User: A tryptophan sits on a loop of this flavodoxin-like domain-containing protein from Methanocella, and a nanobody is modelled against it. Here are both chains, each numbered sequentially.

Target: MKIGIIVHSQTGHNLAVAEALKAKLAAAGHSANIERINPVDPKQTDAKKIQIEKLPDLSAYDALVLAAPVQAFSLSNVMKAYLPHLPALNGKKVAIFVTKGLPFNWTGGNSSVSAIKNAVESKGGVVVGSELMAWGGDADRDKRIGDMVDRLSKLF

Starting nanobody: QVQLVESGGGLVQPGGSLRLSCAASGSTFIFVIMGWYRQAPGEQRESVASMLDNGFAHYADSVKGRFTISRDNAKNTVALQMNSLKPEDTAVYYCHAYREIGYYYRGYWGQGTQVTVSS

Backbone model:
Amino acid sequence: MKIGIIVHSQTGHNLAVAEALKAKLAAAGHSANIERINPVDPKQTDAKKIQIEKLPDLSAYDALVLAAPVQAFSLSNVMKAYLPHLPALNGKKVAIFVTKGLPFNWTGGNSSVSAIKNAVESKGGVVVGSELMAWGGDADRDKRIGDMVDRLSKLF
Amino acid sequence: QVQLVESGGGLVQPGGSLRLSCAASGSTFIFVIMGWYRQAPGEQRESVASMLDNGFAHYADSVKGRFTISRDNAKNTVALQMNSLKPEDTAVYYCHAYREIGYYYRGYWGQGTQVTVSS
């Protein structure tokens, strides 16, 4: 499959996971590309005013991965600003991963996954799985990344 | 130097009550989360109750309705009122707090206080 990994990464955490996932998908015989989304003005904090520097062309992809961090107990403002730009997905398979700094799922992790899922489904995409990972808490981080990426790669 | 210091642990009979307190010293900033974890012998440390700086509280299912968490943001203190205590509540209870720094969180732990529920 041709797989687009659409990622917002503020601190490098989601980008690191996206790179590991790209490598795993390539090893499984897929073609995976990372599409990093960035705001035009990184100082703009109002999600309704954020403009995305480059909107990736998703027409070439058979399936997608959407990834973002939790920020201030919710989905990152950059990803919130990006999601309305999703085209009609026409049954494309979509996997989701979200990273968070706090170990508690109720501090914005669950709501961030739900926000991406709802946006994908409203465009006709099919969410095939989701992962939520605490970046802090540090014991076994590399193993936890590897295990999560393994699970994500098997969704395709 | 931020230090979290717990107090209020002890021995109590089943059905009894205890109140744990935790004070943060060496800091004037408000923690985004303060709360309590516990660890019984041979088990992993588990979250018991946590409270955001805005007053929202989250409880483990096993303690909901029996335990009440409260905070005083001005004093940087958190308390856990534990009622209807059961032998399975026996554990070392740790105060825990998170500070938000930009896009990152820094966690702090207390030394722990023993709670024993035994007839």
């Amino acid at each position: 499959m041709k797989i687009g990994i659409i990622v917002h990464s503020q601190t490098g955490h989601n980008l690191a996971v996206a790179e590991a996932l790209k490598a795993k998908l390539a090893a499984a015989g897929h073609s995976a590309n990372i599409e990093r989304i960035n705001p035009v003005d990184p100082k703009q904090t109002d999600a309704k005013k954020i403009q995305i520097e480059k909107l990736p062309d998703l027409s070439a992809y058979d399936a997608l991965v959407l990834a973002a961090p939790v920020q201030a107990f919710s989905l990152s403002n950059v990803m919130k600003a990006y999601l309305p730009h999703l085209p009609a997905l026409n049954g494309k398979k979509v996997a989701i991963f979200v990273t968070k700094g706090l170990p508690f799922n109720w501090t914005g992790g669950n709501s961030s996954v739900s926000a991406i899922k709802n946006a994908v489904e409203s465009k006709g995409g099919v969410v095939v799985g989701s992962e939520l990972m605490a970046w802090g808490g540090d014991a076994d981080r590399d193993k936890r990344i590897g295990d999560m990426v393994d699970r994500l790669s098997k969704l395709f | 130097q931020v230090q979290l210091v717990e107090s209020g642990g002890g021995l109590v009979q089943p059905g009894g009550s205890l109140r744990l307190s935790c004070a943060a010293s060496g800091s004037t900033f408000i923690f985004v989360i303060m709360g309590w974890y516990r660890q019984a012998p041979g088990e992993q440390r588990e979250s018991v109750a946590s409270m955001l700086d805005n007053g929202f509280a989250h409880y483990a299912d096993s303690v909901k309705g029996r335990f009440t968490i409260s905070r005083d943001n001005a004093k940087n203190t958190v308390a856990l009122q534990m009622n209807s205590l059961k032998p399975e509540d026996t554990a070392v209870y740790y105060c825990h707090a998170y500070r938000e720094i930009g896009y990152y969180y820094r966690g702090y732990w207390g030394q722990g206080t023993q709670v024993t529920v035994s007839s």

Reply: That is the target's Trp106, met by the nanobody's CDR2. Nearby lie the target's Phe73, Leu102, Pro103 and Phe104, a largely nonpolar surface. All structures and binding effects here come from a model, with nothing measured.

User: So if I introduce A57T/E100Q, does binding go down?

Reply: No, it is predicted to hold steady. Neither binder position, 57 in CDR2 or 100 in CDR3, touches the target consistently before or after. The starting design remains the running best.

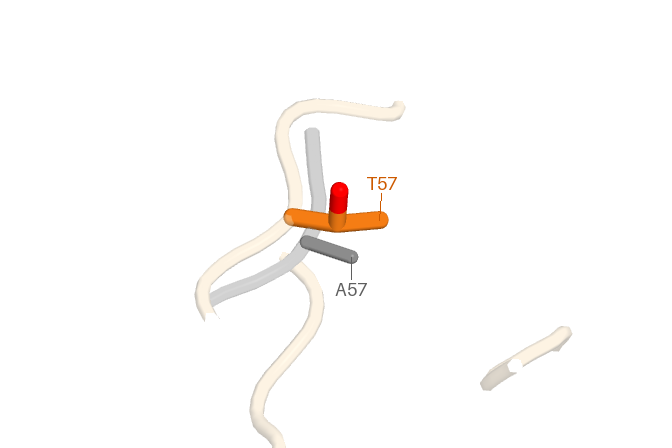
A57T, with no target residue near enough to draw; close-ups show old side chains gray, new ones orange and target residues blue. Here and below, any dashes link polar atoms that lie close in one sampled model; only those that persist from model to model count as bonds in the text.

User: Does I33V/Y98F compromise recognition of the target?

Reply: Yes, predicted recognition is compromised. Binder Ile33 in CDR1 and Tyr98 in CDR3 both lie against target Leu102 and Phe104, with Tyr98 also covering Pro103. The mutant cannot be placed reliably, so losing a methyl, a hydroxyl or both could be responsible.

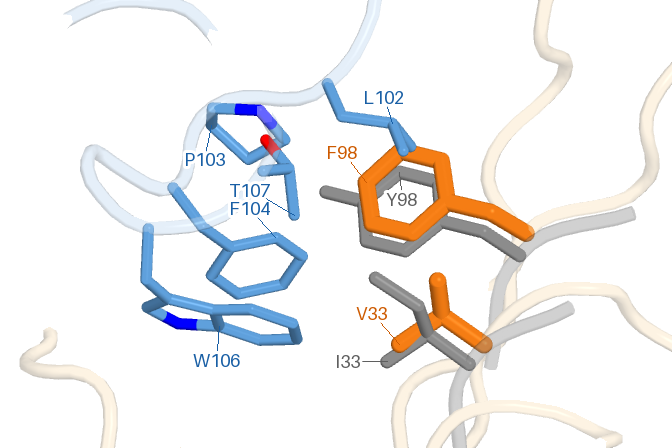
Y98F and I33V with target Leu102, Pro103, Phe104, Trp106 and Thr107.

User: What's the binding outcome of V32A/L52I/F56R/E100Q?

Reply: A predicted improvement, making this the running best. Binder Arg56 lies along target Trp106, as Phe56 did, and adds a hydrogen bond to its backbone. Binder Ile33 also reaches Trp106, while His58 loses its hydrogen bond there. Ile52 keeps leucine's contacts with target Phe73 and Trp106, Ala32 only grazes Phe73, and Gln100 stays clear. The new bond may help, but no substitution is isolated.

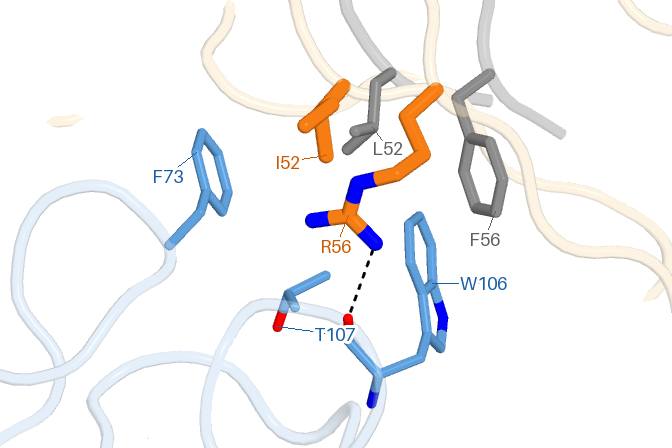
L52I and F56R with target Phe73, Trp106 and Thr107.

User: If I introduce Y103R/Y105E into that, does binding go down?

Reply: Yes, the prediction drops sharply, with no dependable pose. In CDR3, Tyr103 rested against target Gln10, Thr11 and Gln71, and Tyr105 against target Gly101 and Leu102. Charged side chains probably replace those broad rings poorly.

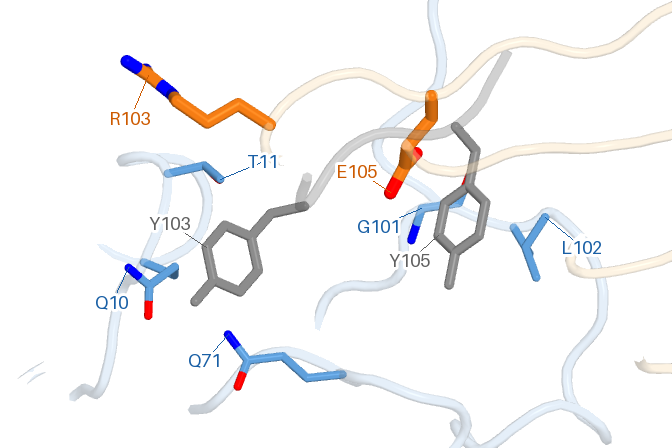
Y103R and Y105E laid onto the earlier pose, near target Gln10, Thr11, Gln71, Gly101 and Leu102.

User: Does Y103E/Y105H compromise recognition?

Reply: Yes, severely in the prediction, and the placement is uncertain. Binder position 103 fares no better in a mutant with the opposite charge. Histidine keeps a ring at 105, but a more polar one, which may suit target Leu102 less well.

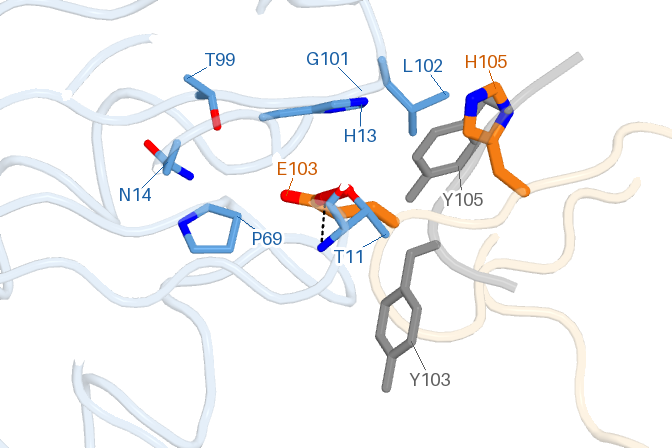
Y103E and Y105H with target Thr11, His13, Asn14, Pro69, Thr99, Gly101 and Leu102.

User: What's the outcome of I52F/R56K/Y98W/Y104L?

Reply: A large predicted reduction. Binder positions 52 and 98 grow bulkier where they already fit against the target, lysine replaces the arginine bonded to target Trp106, and binder 104 loses the ring beside target Thr11. Crowding is plausible, but without a trustworthy pose the cause stays open.

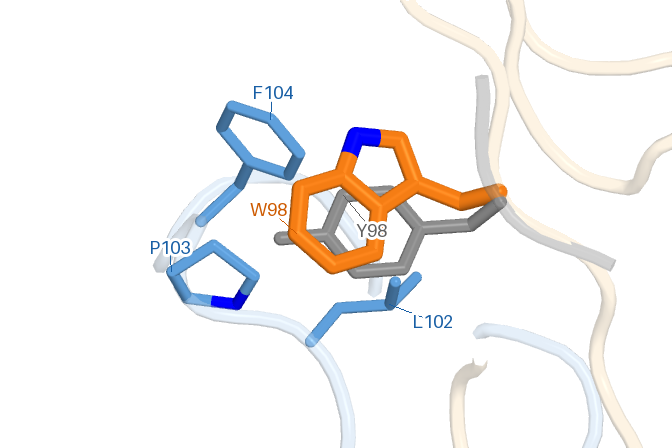
Y98W laid onto the earlier pose, beside target Leu102, Pro103 and Phe104.

User: So if I introduce I33L/G107L, does binding go down?

Reply: No, it is predicted to go up, and this becomes the running best. Binder Leu33 keeps target Phe104 and Trp106 but gives up Leu102, and binder His96 now meets Phe104. Position 107 in CDR3 makes no lasting contact as glycine or leucine. Leu33 may fit the aromatic pair better, or Leu107 may steady the loop.

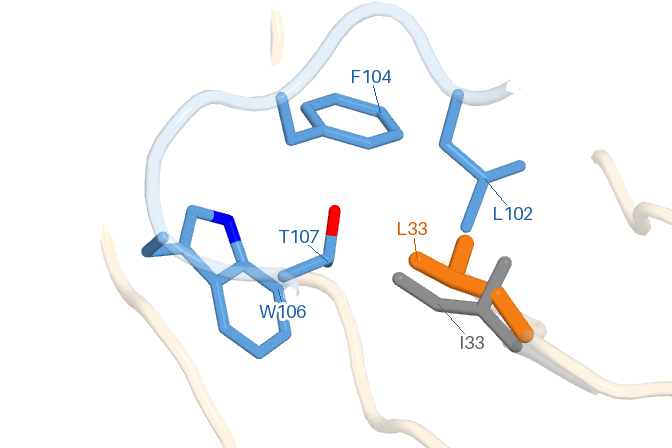
I33L with target Leu102, Phe104, Trp106 and Thr107.

User: Does R56Y/Y105N compromise recognition?

Reply: Yes, the model expects a heavy loss and settles on no clear pose. The binder gives up the arginine bonded to target Trp106 and puts a small polar amide where a ring covered target Gly101 and Leu102. Either could hurt.

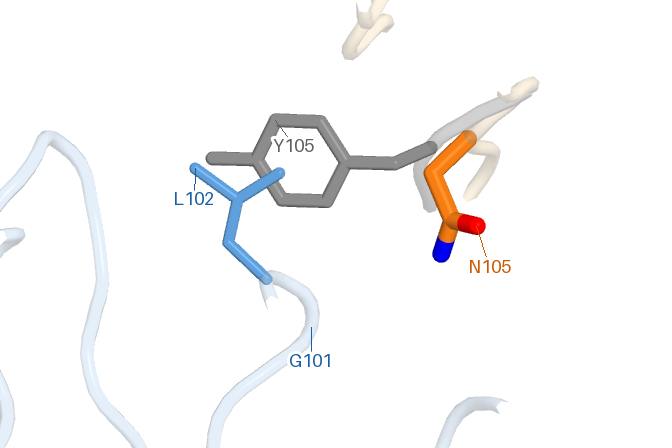
Y105N laid onto the earlier pose, beside target Gly101 and Leu102.

User: What does S50L/I52L/R56A/A57K do to binding?

Reply: It brings a large predicted reduction. All these CDR2 positions bordered target Trp106, Ala57 only faintly. Leu50 adds bulk and Lys57 charge, while Ala56 cannot make arginine's side-chain hydrogen bond. The tryptophan's seat may be disrupted, though the mutant's pose is unresolved.

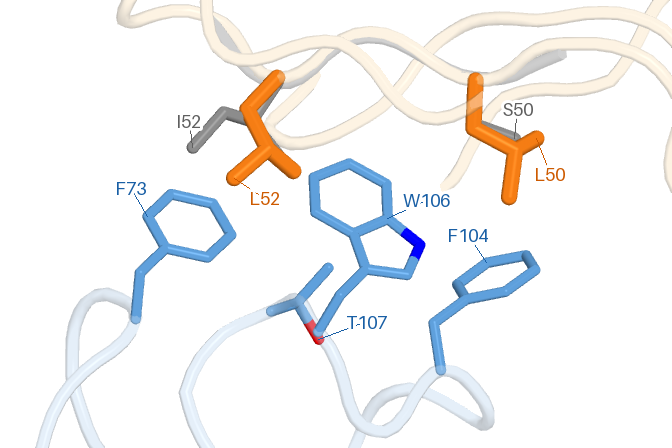
I52L and S50L laid onto the earlier pose, near target Phe73, Phe104, Trp106 and Thr107.

User: If I introduce L33Y/I52L/H58K/Y98W, does binding go down?

Reply: Yes, it falls steeply in the model, with no credible placement. Larger rings at binder 33 and 98 may crowd target Phe104, which both positions touched. Lys58 removes a ring from beside target Trp106, and Leu52 reshapes another of its neighbours.

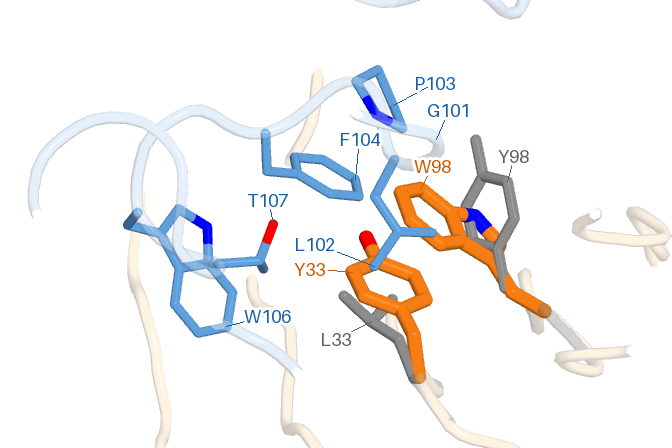
Y98W and L33Y laid onto the earlier pose, near target Leu102, Pro103, Phe104 and Trp106.

User: Does D53T/R56H/Y103E/Y105R compromise recognition?

Reply: Yes, predicted recognition suffers greatly, and the pose is unreliable. Binder Asp53 in CDR2 only brushed target Phe73. Likelier causes are losing Arg56's bond to target Trp106 and, again, swapping binder Tyr103 and Tyr105 for charged residues.

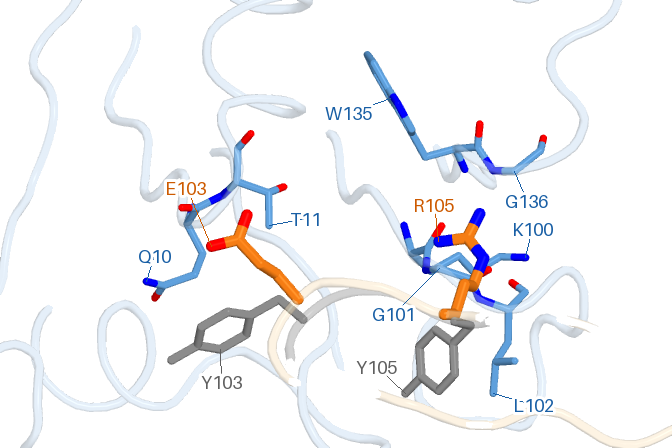
Y103E and Y105R laid onto the earlier pose, near target Gln10, Thr11, Gly101, Leu102 and Trp135.

User: What's the binding outcome of A32V/I52L/D53S/R56F?

Reply: A predicted reduction. Binder 32, 52 and 56 return to their starting residues. Val32 still skims target Phe73, Leu52 keeps Phe73 and Trp106, and Ser53 drifts out of contact. Phe56 touches Trp106 without the backbone hydrogen bond, although binder His58 regains its own. That suggests the earlier substitutions helped as a group.

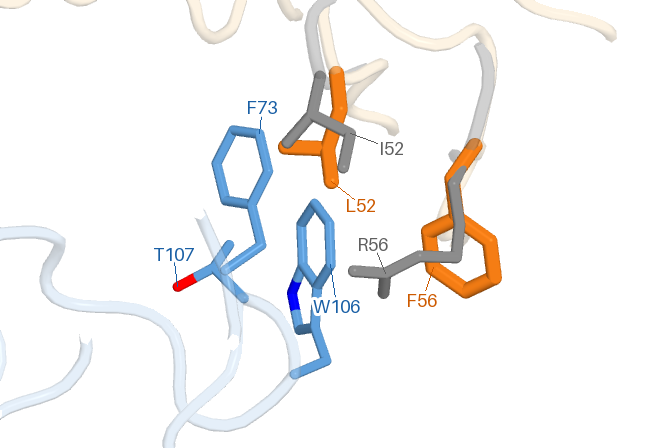
I52L and R56F with target Phe73, Trp106 and Thr107.

User: So if I introduce H58R/Y105N, does binding go down?

Reply: Yes, a steep drop is predicted, leaving no firm pose. The binder loses His58's ring against target Trp106 and Tyr105's against target Gly101 and Leu102. Asparagine at 105 again accompanies a loss, perhaps because it offers leucine little nonpolar surface.

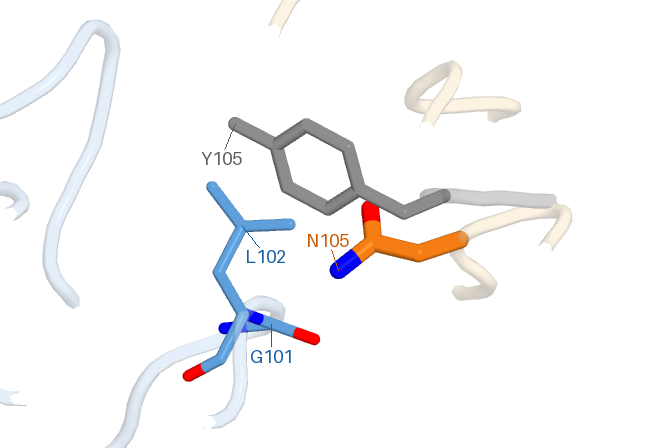
Y105N laid onto the earlier pose, next to target Gly101 and Leu102.

User: Does I52W/Y98I compromise recognition?

Reply: Yes, badly, according to the model, which cannot place it with confidence. Tryptophan may be too large where binder Ile52 fitted against target Phe73 and Trp106. Isoleucine at 98 lacks the flat ring that spanned target Leu102, Pro103 and Phe104.

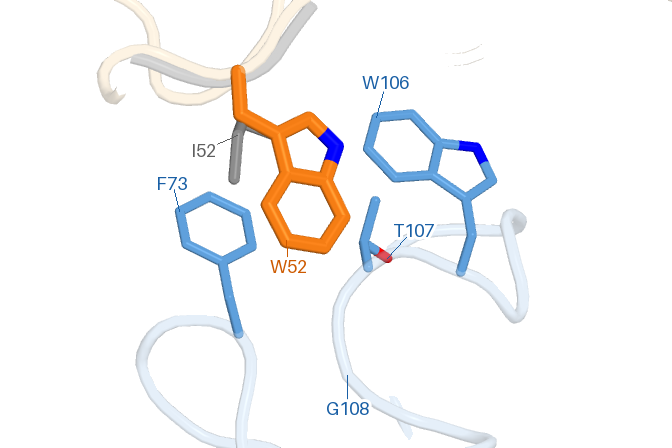
I52W laid onto the earlier pose, near target Phe73, Trp106, Thr107 and Gly108.

User: What's the outcome of H58L/Y103S?

Reply: A large predicted reduction, with the pose in doubt. Leucine replaces the binder's histidine beside target Trp106, and serine is probably too short to cover target Gln10, Thr11 and Gln71 as Tyr103 did.

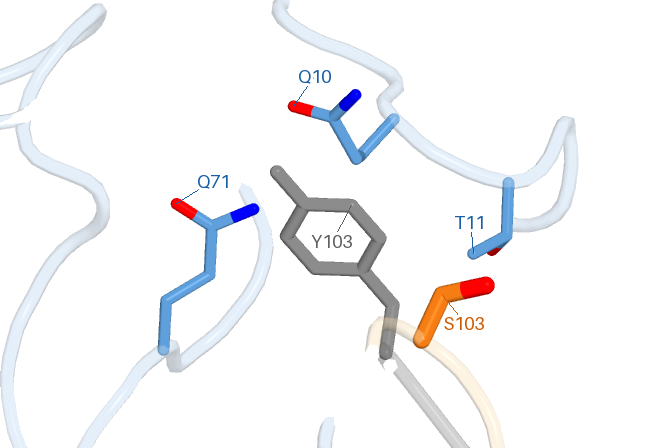
Y103S laid onto the earlier pose, near target Gln10, Thr11 and Gln71.

User: If I introduce D53S/Y105V, does binding go down?

Reply: No, predicted binding rises, giving a new running best. Binder Val105 keeps target Gly101 and Leu102, so a small nonpolar side chain can serve there. Ser53, like aspartate, just brushes target Phe73. Binder Ala32, Ile52 and Gln100 gain contact with target Phe73, Thr107 and Leu102 respectively. Meanwhile binder Arg56 stops lying along Trp106, His96 leaves Phe104, and Tyr103 leaves Gln10. Valine may let the interface resettle, but Ser53 could contribute.

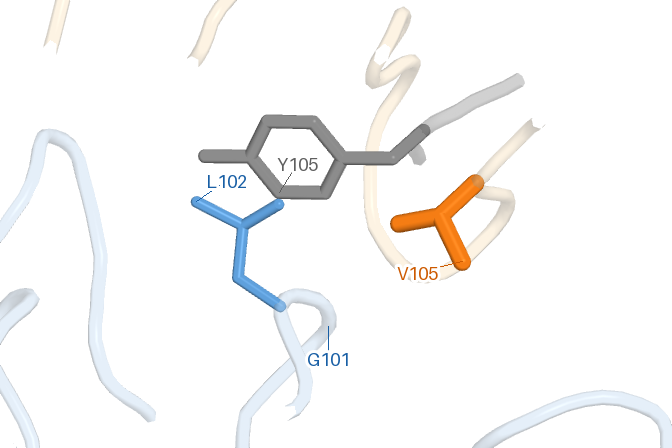
Y105V with target Gly101 and Leu102.

User: Does Y103N/V105Y compromise recognition?

Reply: Yes, predicted recognition is strongly compromised. In the running best, binder Tyr103 nestles against target His13, Pro69, Thr99 and Trp135 and hydrogen bonds to Thr99, whereas Asn103 reaches only Thr11. Tyr105 keeps target Gly101 and Leu102, but binder Ala32 and Gln100 lose their hold on Phe73 and Leu102. Since earlier running bests carried Tyr105, losing Tyr103 is the likelier main cause.

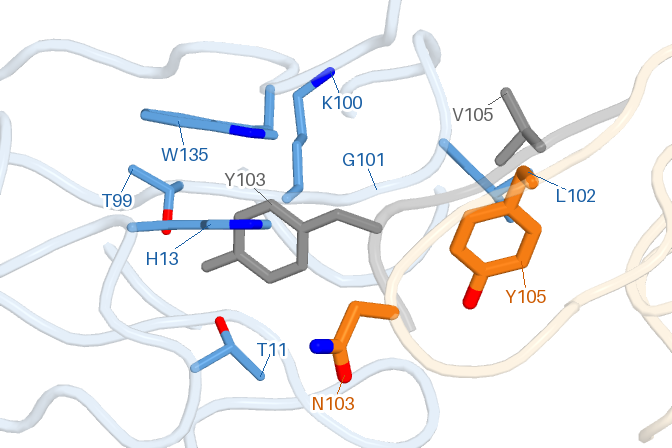
Y103N and V105Y with target Thr11, His13, Thr99, Gly101, Leu102 and Trp135.

User: Which design comes out best overall?

Reply: The one carrying V32A/I33L/L52I/D53S/F56R/E100Q/Y105V/G107L. It is predicted to bind far better than the start, with moderate confidence in the interface.

Final nanobody: QVQLVESGGGLVQPGGSLRLSCAASGSTFIFALMGWYRQAPGEQRESVASMISNGRAHYADSVKGRFTISRDNAKNTVALQMNSLKPEDTAVYYCHAYRQIGYYVRLYWGQGTQVTVSS

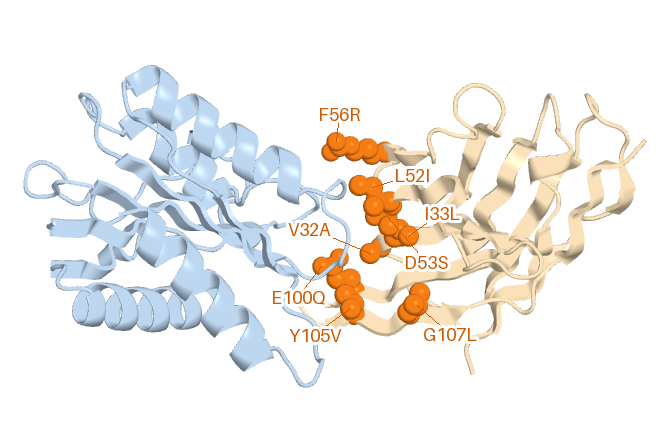
The final complex, target pale blue and binder pale orange, with side chains that differ from the start as orange spheres.

User: What does this target want from a binder?

Reply: The predictions favor a close, mostly nonpolar fit around target Phe73, Phe104 and Trp106. Medium aliphatic residues at binder 33 and 52 supply it, with His58 and small side chains at 32 and 50. Arg56 came with a gain, though it has no steady contact in the final model.

In CDR3 they favor Tyr98 across target Leu102, Pro103 and Phe104, and Tyr103 beside target His13, Pro69, Thr99 and Trp135, offering both a ring and a hydrogen bond. Binder 105 suits a side chain with nonpolar surface for target Gly101 and Leu102, valine in the best design.

They disfavor large rings at binder 33 and 52, replacing His58, Tyr98 or Tyr103, and charged or small polar residues at 105. Every mutant combined substitutions, so these preferences are inferences.